# Design review: a nanobody against PrtN

The target is the pyocin activator protein PrtN from Xanthomonadaceae.

Target sequence: MTDPKTIETDSRTLFLLLAEFGTGYIPVDKCAHHFGMETEEAKRAAKRQALPVPTFRLGSQKSPWLISAEILAFYIDTKRKAAEDEWAKLRCSLRGGGVTIVEHHAKK

Starting nanobody, numbered sequentially along the chain: QVQLVESGGALVQPGGSLRLSCAASGFIHKYAIMRWYRQAPGKEREWVAGMQLPDGLRSYEDSVKGRFTISRDDARNTVYLQMNSLKPEDTAVYYCNVGFIDDYWGQGTQVTVSS

Folding the sequences together gives this model.
């Protein structure tokens, strides 16, 4: 039994991506750094479906490889949350317990 | 947690056909990418084919294009690699890989193409 997960993202991350790129579909060569890759490496990975998120082309065989802004936002948020969790565990260990972390996650 | 089990590897003569299966258990994200890799003795693991789950976009390494076909059975949570016109250079351990952000690997299945 397989239950697909819903894509959930902080609207702030998606808004910032849309503001930066002006499109819901971002060329891989413009966002390669999010994967720790140089542009040409990322483009080769996109062609081979080897990036950690799906890539596709909307036009001809020379069209750029694209990533959905929603999926990229989710990738960024997932990596950010994992890093925040690891950081919080480290700080709690160093301080000897019970640390209240800032509530910047709560938005109305 | 996803677990992958490959099957279908066998000894086959040149020109023959095989179908590999990769059965997945656990939760697979709807945007996951299903992939096949292979590793021949003394060589690095190489990508063979890939398939996006939600829309089925498929891609193939140049040397297998037209001979290999990746497909999926959603009801059985299984990905297939149909291999036709097999050649001795296709001899390798074939690995299934699936992922979205984090990826998972199977243990591999041996394919041997020999007279």
């Amino acid at each position: 039994m397989t239950d697909p997960k819903t894509i959930e993202t902080d609207s702030r991350t998606l808004f910032l991506l849309l503001a930066e790129f002006g499109t819901g579909y971002i060329p891989v060569d413009k966002c390669a750094h999010h994967f720790g890759m140089e542009t040409e490496e990322a483009k080769r990975a996109a062609k081979r479906q080897a990036l950690p998120v799906p890539t596709f082309r909307l036009g001809s065989q020379k069209s750029p490889w694209l990533i959905s802004a929603e999926i990229l936002a989710f990738y960024i948020d997932t990596k950010r949350k994992a890093a925040e969790d690891e950081w919080a565990k480290l700080r709690c260990s160093l301080r000897g317990g019970g640390v209240t972390i800032v509530e910047h996650h709560a938005k109305k | 947690q996803v677990q992958l089990v490959e099957s279908g590897g066998a000894l086959v003569q040149p020109g023959g056909s095989l179908r590999l299966s990769c059965a997945a258990s656990g939760f697979i994200h709807k945007y996951a990418i299903m992939r096949w890799y292979r590793q021949a003795p003394g060589k690095e693991r190489e990508w063979v084919a890939g398939m996006q789950l939600p829309d089925g976009l498929r891609s193939y390494e140049d040397s297998v294009k037209g001979r290999f076909t990746i497909s999926r059975d959603d009801a059985r949570n299984t990905v297939y690699l149909q291999m036709n016109s097999l050649k001795p250079e296709d001899t390798a351990v074939y690995y299934c890989n699936v992922g979205f952000i984090d990826d998972y690997w199977g243990q591999g299945t041996q394919v041997t193409v020999s007279s």

All structures and outcomes here are computed predictions, with no experimental confirmation.

## 1. I33N

Adding I33N to the binder should make binding far weaker. In the parent, Ile33 of CDR1 rests against target Val53 and Pro54, while the asparagine design has no reliable placement on the target. Losing that nonpolar contact may be more than this particular parent can absorb. The starting sequence remains the parent.

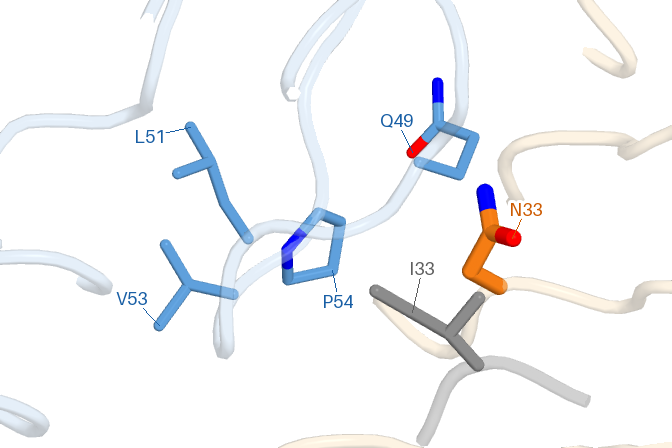
I33N beside target Gln49, Leu51, Val53 and Pro54, with the old side chain gray, the new one orange and target residues blue. In every panel, a dashed line is a polar contact in that particular model; only those that persist from model to model count as bonds in the text.

## 2. M34A

Here is the call for M34A: predicted binding is up. Neither methionine nor alanine at this CDR1 position makes a consistent target contact, although binder Ser59 now meets target Arg48. Residue 34 usually points into a nanobody's core, so a smaller side chain may act indirectly, by letting the loops settle differently. M34A is carried forward.

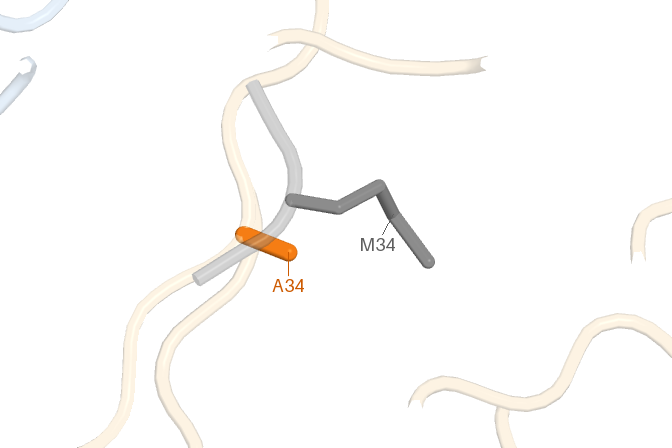
M34A on the binder, with no target residue near enough to be drawn.

## 3. R35H

What happens to predicted binding with R35H is that it falls sharply. Arg35 in CDR1 hydrogen-bonds to the backbone of target Gln49 and Leu51 and lies against Ala50. With histidine, no dependable complex emerges. The shorter side chain probably cannot reproduce arginine's reach or its spread of hydrogen-bond donors. The parent keeps Arg35.

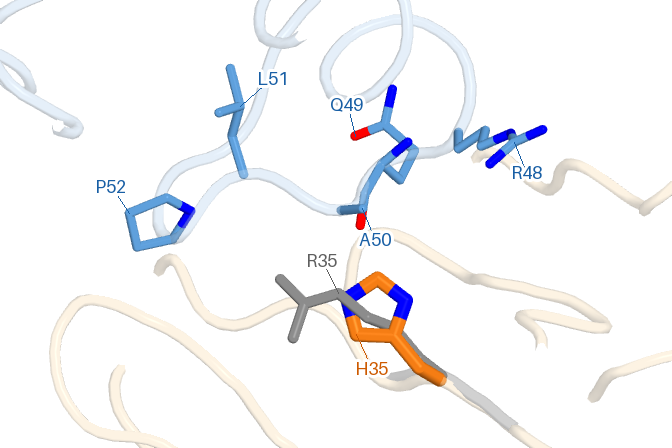
R35H beside target Arg48, Gln49, Ala50, Leu51 and Pro52.

## 4. I33N with Ala34

I33N is evaluated on the parent carrying Ala34, and the call for predicted binding is neutral. Binder Ile33 here touches target Gln49, Val53 and Pro54. Asparagine keeps the Gln49 contact and hydrogen-bonds to the backbone of Gln49, Leu51 and Val53, while binder Ser59 loses target Arg48. The new bonds appear to roughly repay the lost packing. The change is not adopted.

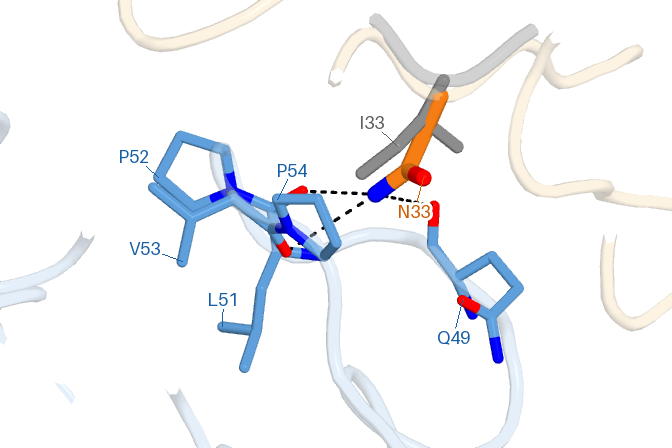
I33N beside target Gln49, Leu51, Pro52, Val53 and Pro54.

## 5. L57M

Adding L57M should leave binding about the same. Leu57 in CDR2 sits against target Phe56 and Trp65, and methionine reaches the same pair. These aromatic residues seem to accept either nonpolar side chain of similar size. Leu57 stays.

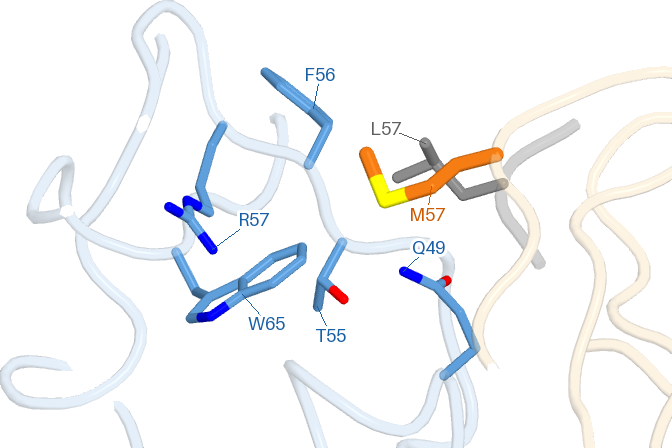
L57M beside target Gln49, Thr55, Phe56, Arg57 and Trp65.

## 6. R35L

Here is the call for R35L: predicted binding is far down. Leucine's side chain cannot replace the hydrogen bonds from binder Arg35 to the backbone of target Gln49 and Leu51, and the design's position on the target becomes uncertain. Together with the histidine result, this suggests a need for a long, polar donor. The parent is unchanged.

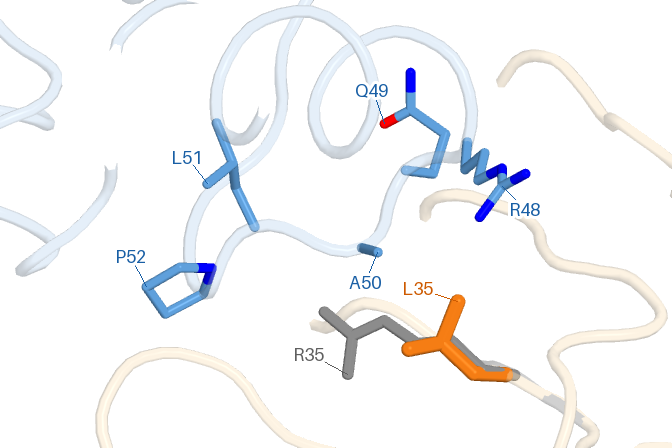
R35L beside the target stretch from Arg48 to Pro52.

## 7. G50R

With G50R, predicted binding drops steeply. Gly50 in CDR2 only grazes target Arg48, and the arginine design finds no convincing way to dock. A large side chain probably lacks room here, and a positive charge near Arg48 could add to the cost. Gly50 is retained.

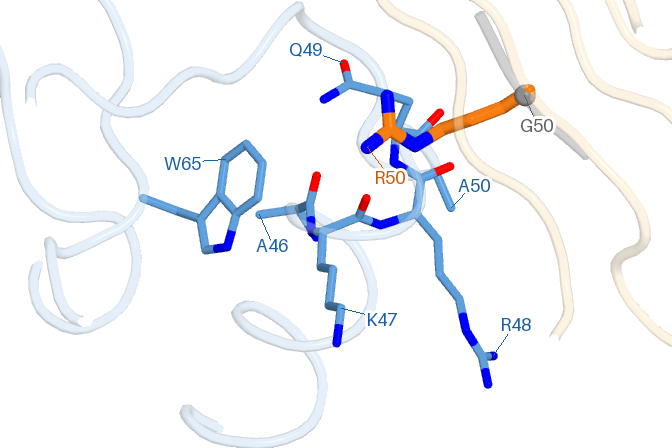
G50R beside target Lys47, Arg48, Gln49, Ala50 and Trp65.

## 8. F100I

F100I is evaluated for its effect on binding, and the prediction is strongly unfavorable. Phe100 in CDR3 nestles among target Val53, Pro54, Ile71 and Phe74, whereas isoleucine yields no trustworthy bound arrangement. Being nonpolar is apparently not enough: the broad aromatic ring likely covers this patch in a way that a smaller, branched side chain cannot. Phe100 stays.

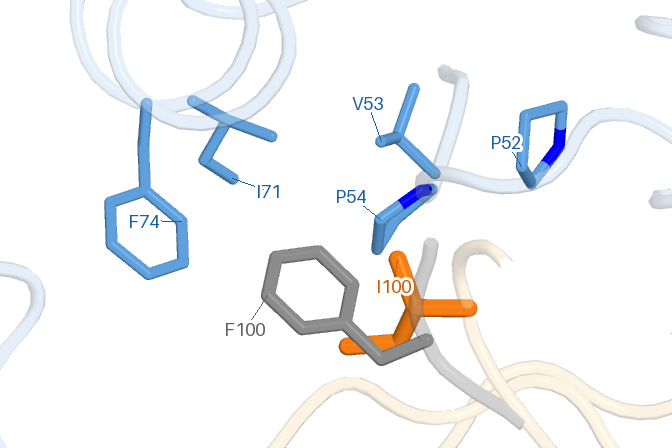
F100I beside target Pro52, Val53, Pro54, Ile71 and Phe74.

## 9. P54S

Adding P54S to the binder should make binding tighter. Binder Pro54, in CDR2, has no persistent target contact, and serine only brushes the target's own Pro54. Nearby, the backbone of binder Leu57 gains a hydrogen bond to target Gln49, binder Gln52 loses its bond to that residue, and binder Ser59 leaves target Arg48. Removing proline's backbone constraint may let CDR2 fit better. P54S joins M34A in the parent.

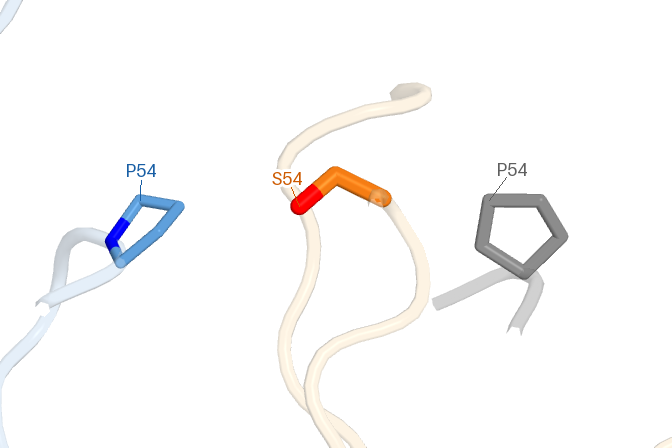
The binder change P54S beside target Pro54.

## 10. Q52L

Here is the call for Q52L: predicted binding is down by a wide margin. Gln52 in CDR2 lies against target Gln49 and Pro54 and hydrogen-bonds to the backbone of Thr55. The leucine design cannot be placed with confidence. Leucine offers similar bulk without the amide, so the missing bond is a plausible cause. The parent keeps Gln52.

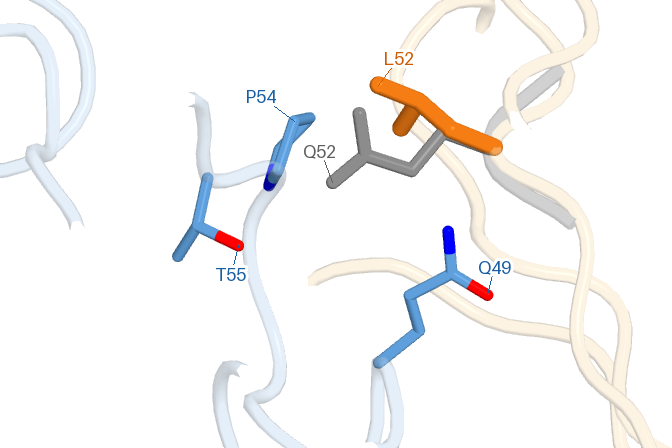
Q52L beside target Gln49, Pro54 and Thr55.

## 11. Y104F

What happens to predicted binding with Y104F is that it essentially stays put. Neither ring at this CDR3 position keeps in contact with the target, so the tyrosine hydroxyl seems to contribute little to the interface. The change is set aside.

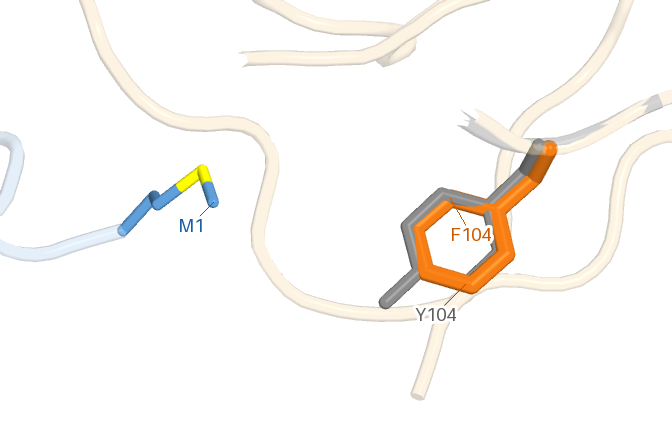
Y104F with target Met1.

## 12. I33N with Ala34 and Ser54

I33N is evaluated on the parent carrying Ala34 and Ser54, and the call for predicted binding is favorable. Asparagine gives up isoleucine's packing against target Val53 and Pro54, still touches Gln49, and hydrogen-bonds to the backbone of Leu51 and Val53.

Other contacts shift too. Binder Arg35 gains a bond to the backbone of target Ala50, and binder Ser59 gains one to the backbone of target Lys47. Binder Leu57 trades its hydrogen bond with target Gln49 for packing, while binder Gln52 no longer rests on Gln49.

The same change is thus predicted to be very harmful, neutral or helpful depending on the parent. Ala34 and Ser54 may let the loops adopt a geometry in which asparagine's bonds pay off. I33N is carried forward.

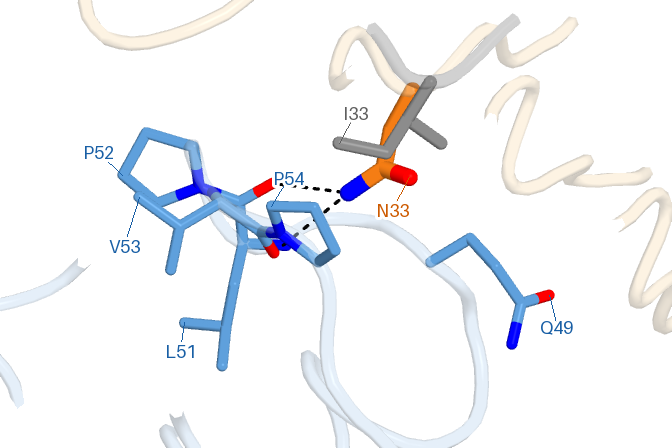
I33N with target Gln49 and the stretch from Leu51 to Pro54.

## 13. G50I

Adding G50I should make binding much weaker. Binder Gly50 lightly touches target Arg48 and Gln49. Isoleucine presses against Gln49 and Pro54, but the nanobody docks differently. Since both a charged and a nonpolar replacement fare badly, bulk is the likely shared problem. Gly50 stays.

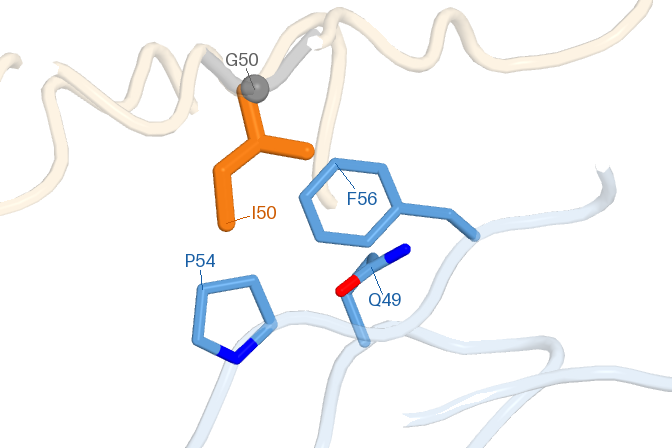
G50I beside target Gln49, Pro54 and Phe56.

## 14. K30A

Here is the call for K30A: predicted binding is roughly flat. Lys30 in CDR1 forms a salt bridge with target Asp3, and alanine instead touches Pro4. An ion pair near the end of the target chain may be worth little, or the new contact may offset its loss. The parent keeps Lys30.

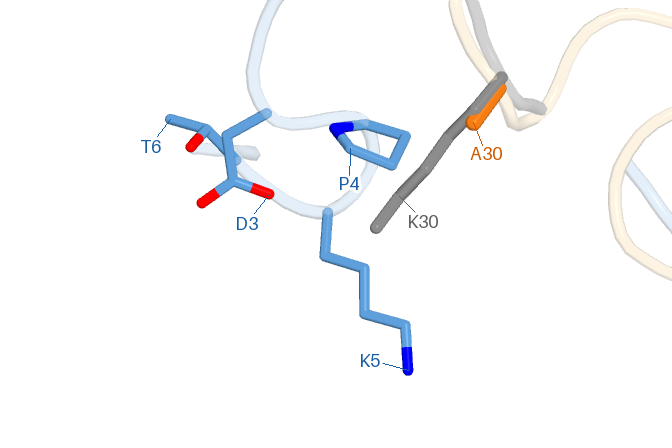
K30A beside target Asp3, Pro4, Lys5 and Thr6.

## 15. S54V

With S54V, predicted binding stays about where it is. Binder Ser54 skims target Pro54, and valine makes fuller contact with it to no clear benefit. This fits the idea that the earlier gain comes from removing proline rather than from serine's hydroxyl. Ser54 is retained.

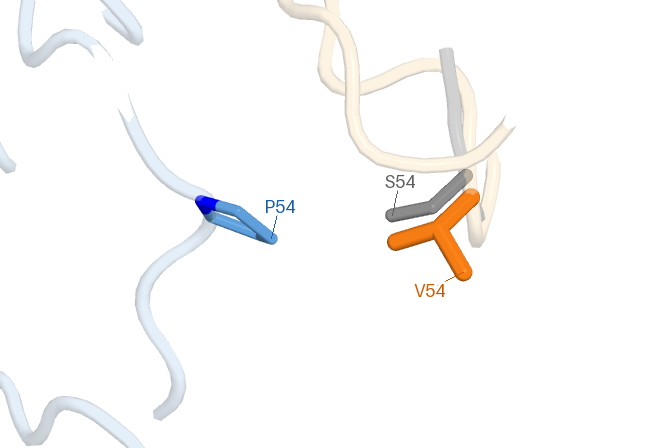
The binder change S54V beside target Pro54.

## 16. S59R

S59R is evaluated for its effect on binding, and the prediction is unfavorable. Ser59 in CDR2 hydrogen-bonds to the backbone of target Lys47 and engages Gln49 through both its own backbone and its side chain. Arginine merely leans on Gln49 and brings its positive charge close to target Arg57, while binder Leu57 loses its Gln49 contact. Lost bonds and charge repulsion probably both contribute. The change is dropped.

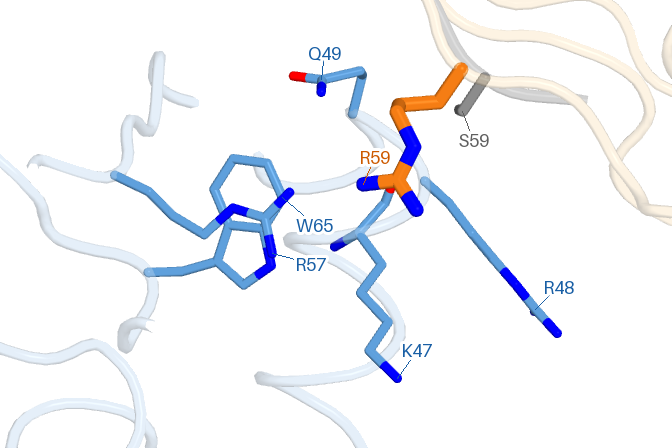
S59R beside target Lys47, Arg48, Gln49, Arg57 and Trp65.

## What PrtN wants from a binder

The best overall is design 12, which combines I33N, M34A and P54S. Its interface is modelled with confidence, and it is predicted to bind far better than the starting nanobody.

Final sequence: QVQLVESGGALVQPGGSLRLSCAASGFIHKYANARWYRQAPGKEREWVAGMQLSDGLRSYEDSVKGRFTISRDDARNTVYLQMNSLKPEDTAVYYCNVGFIDDYWGQGTQVTVSS

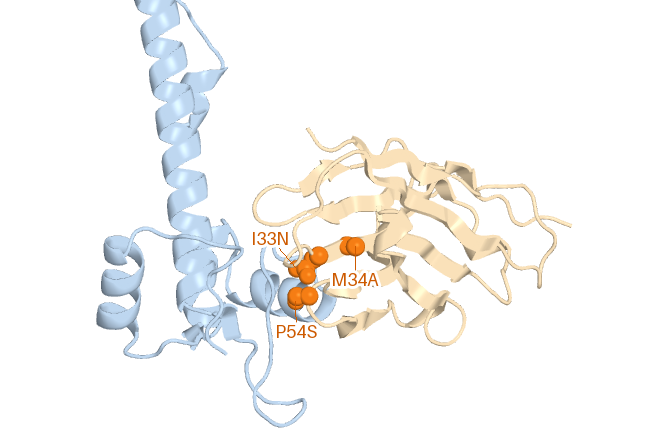
The final complex, with the target pale blue, the binder pale orange and the side chains changed by I33N, M34A and P54S as orange spheres.

The predictions favor polar side chains that bond to the target backbone between Lys47 and Thr55. On the binder, that means the long Arg35, the amide of Gln52 and the small Ser59, plus Asn33 once Ala34 and Ser54 are present. Framework Trp47 also bonds to the backbone of target Arg48, though no design varies it.

They also favor an aromatic ring at binder position 100, against target Ile7, Val53, Pro54, Ile71 and Phe74. Binder Tyr31 shares that patch, Ile101 covers target Phe74, Tyr75 and Thr78, and binder Asp102 pairs with target Lys79, but these three positions are untested.

Away from the main contacts, the predictions prefer alanine to methionine at binder position 34 and serine to proline at 54, where valine does about as well as serine. Positions 30, 57 and 104 tolerate the changes tried without gain. For predicted binding, the things to avoid are bulk at Gly50, shorter or nonpolar replacements for Arg35, a nonpolar residue at 52, loss of the ring at 100, and a long, positive side chain at 59.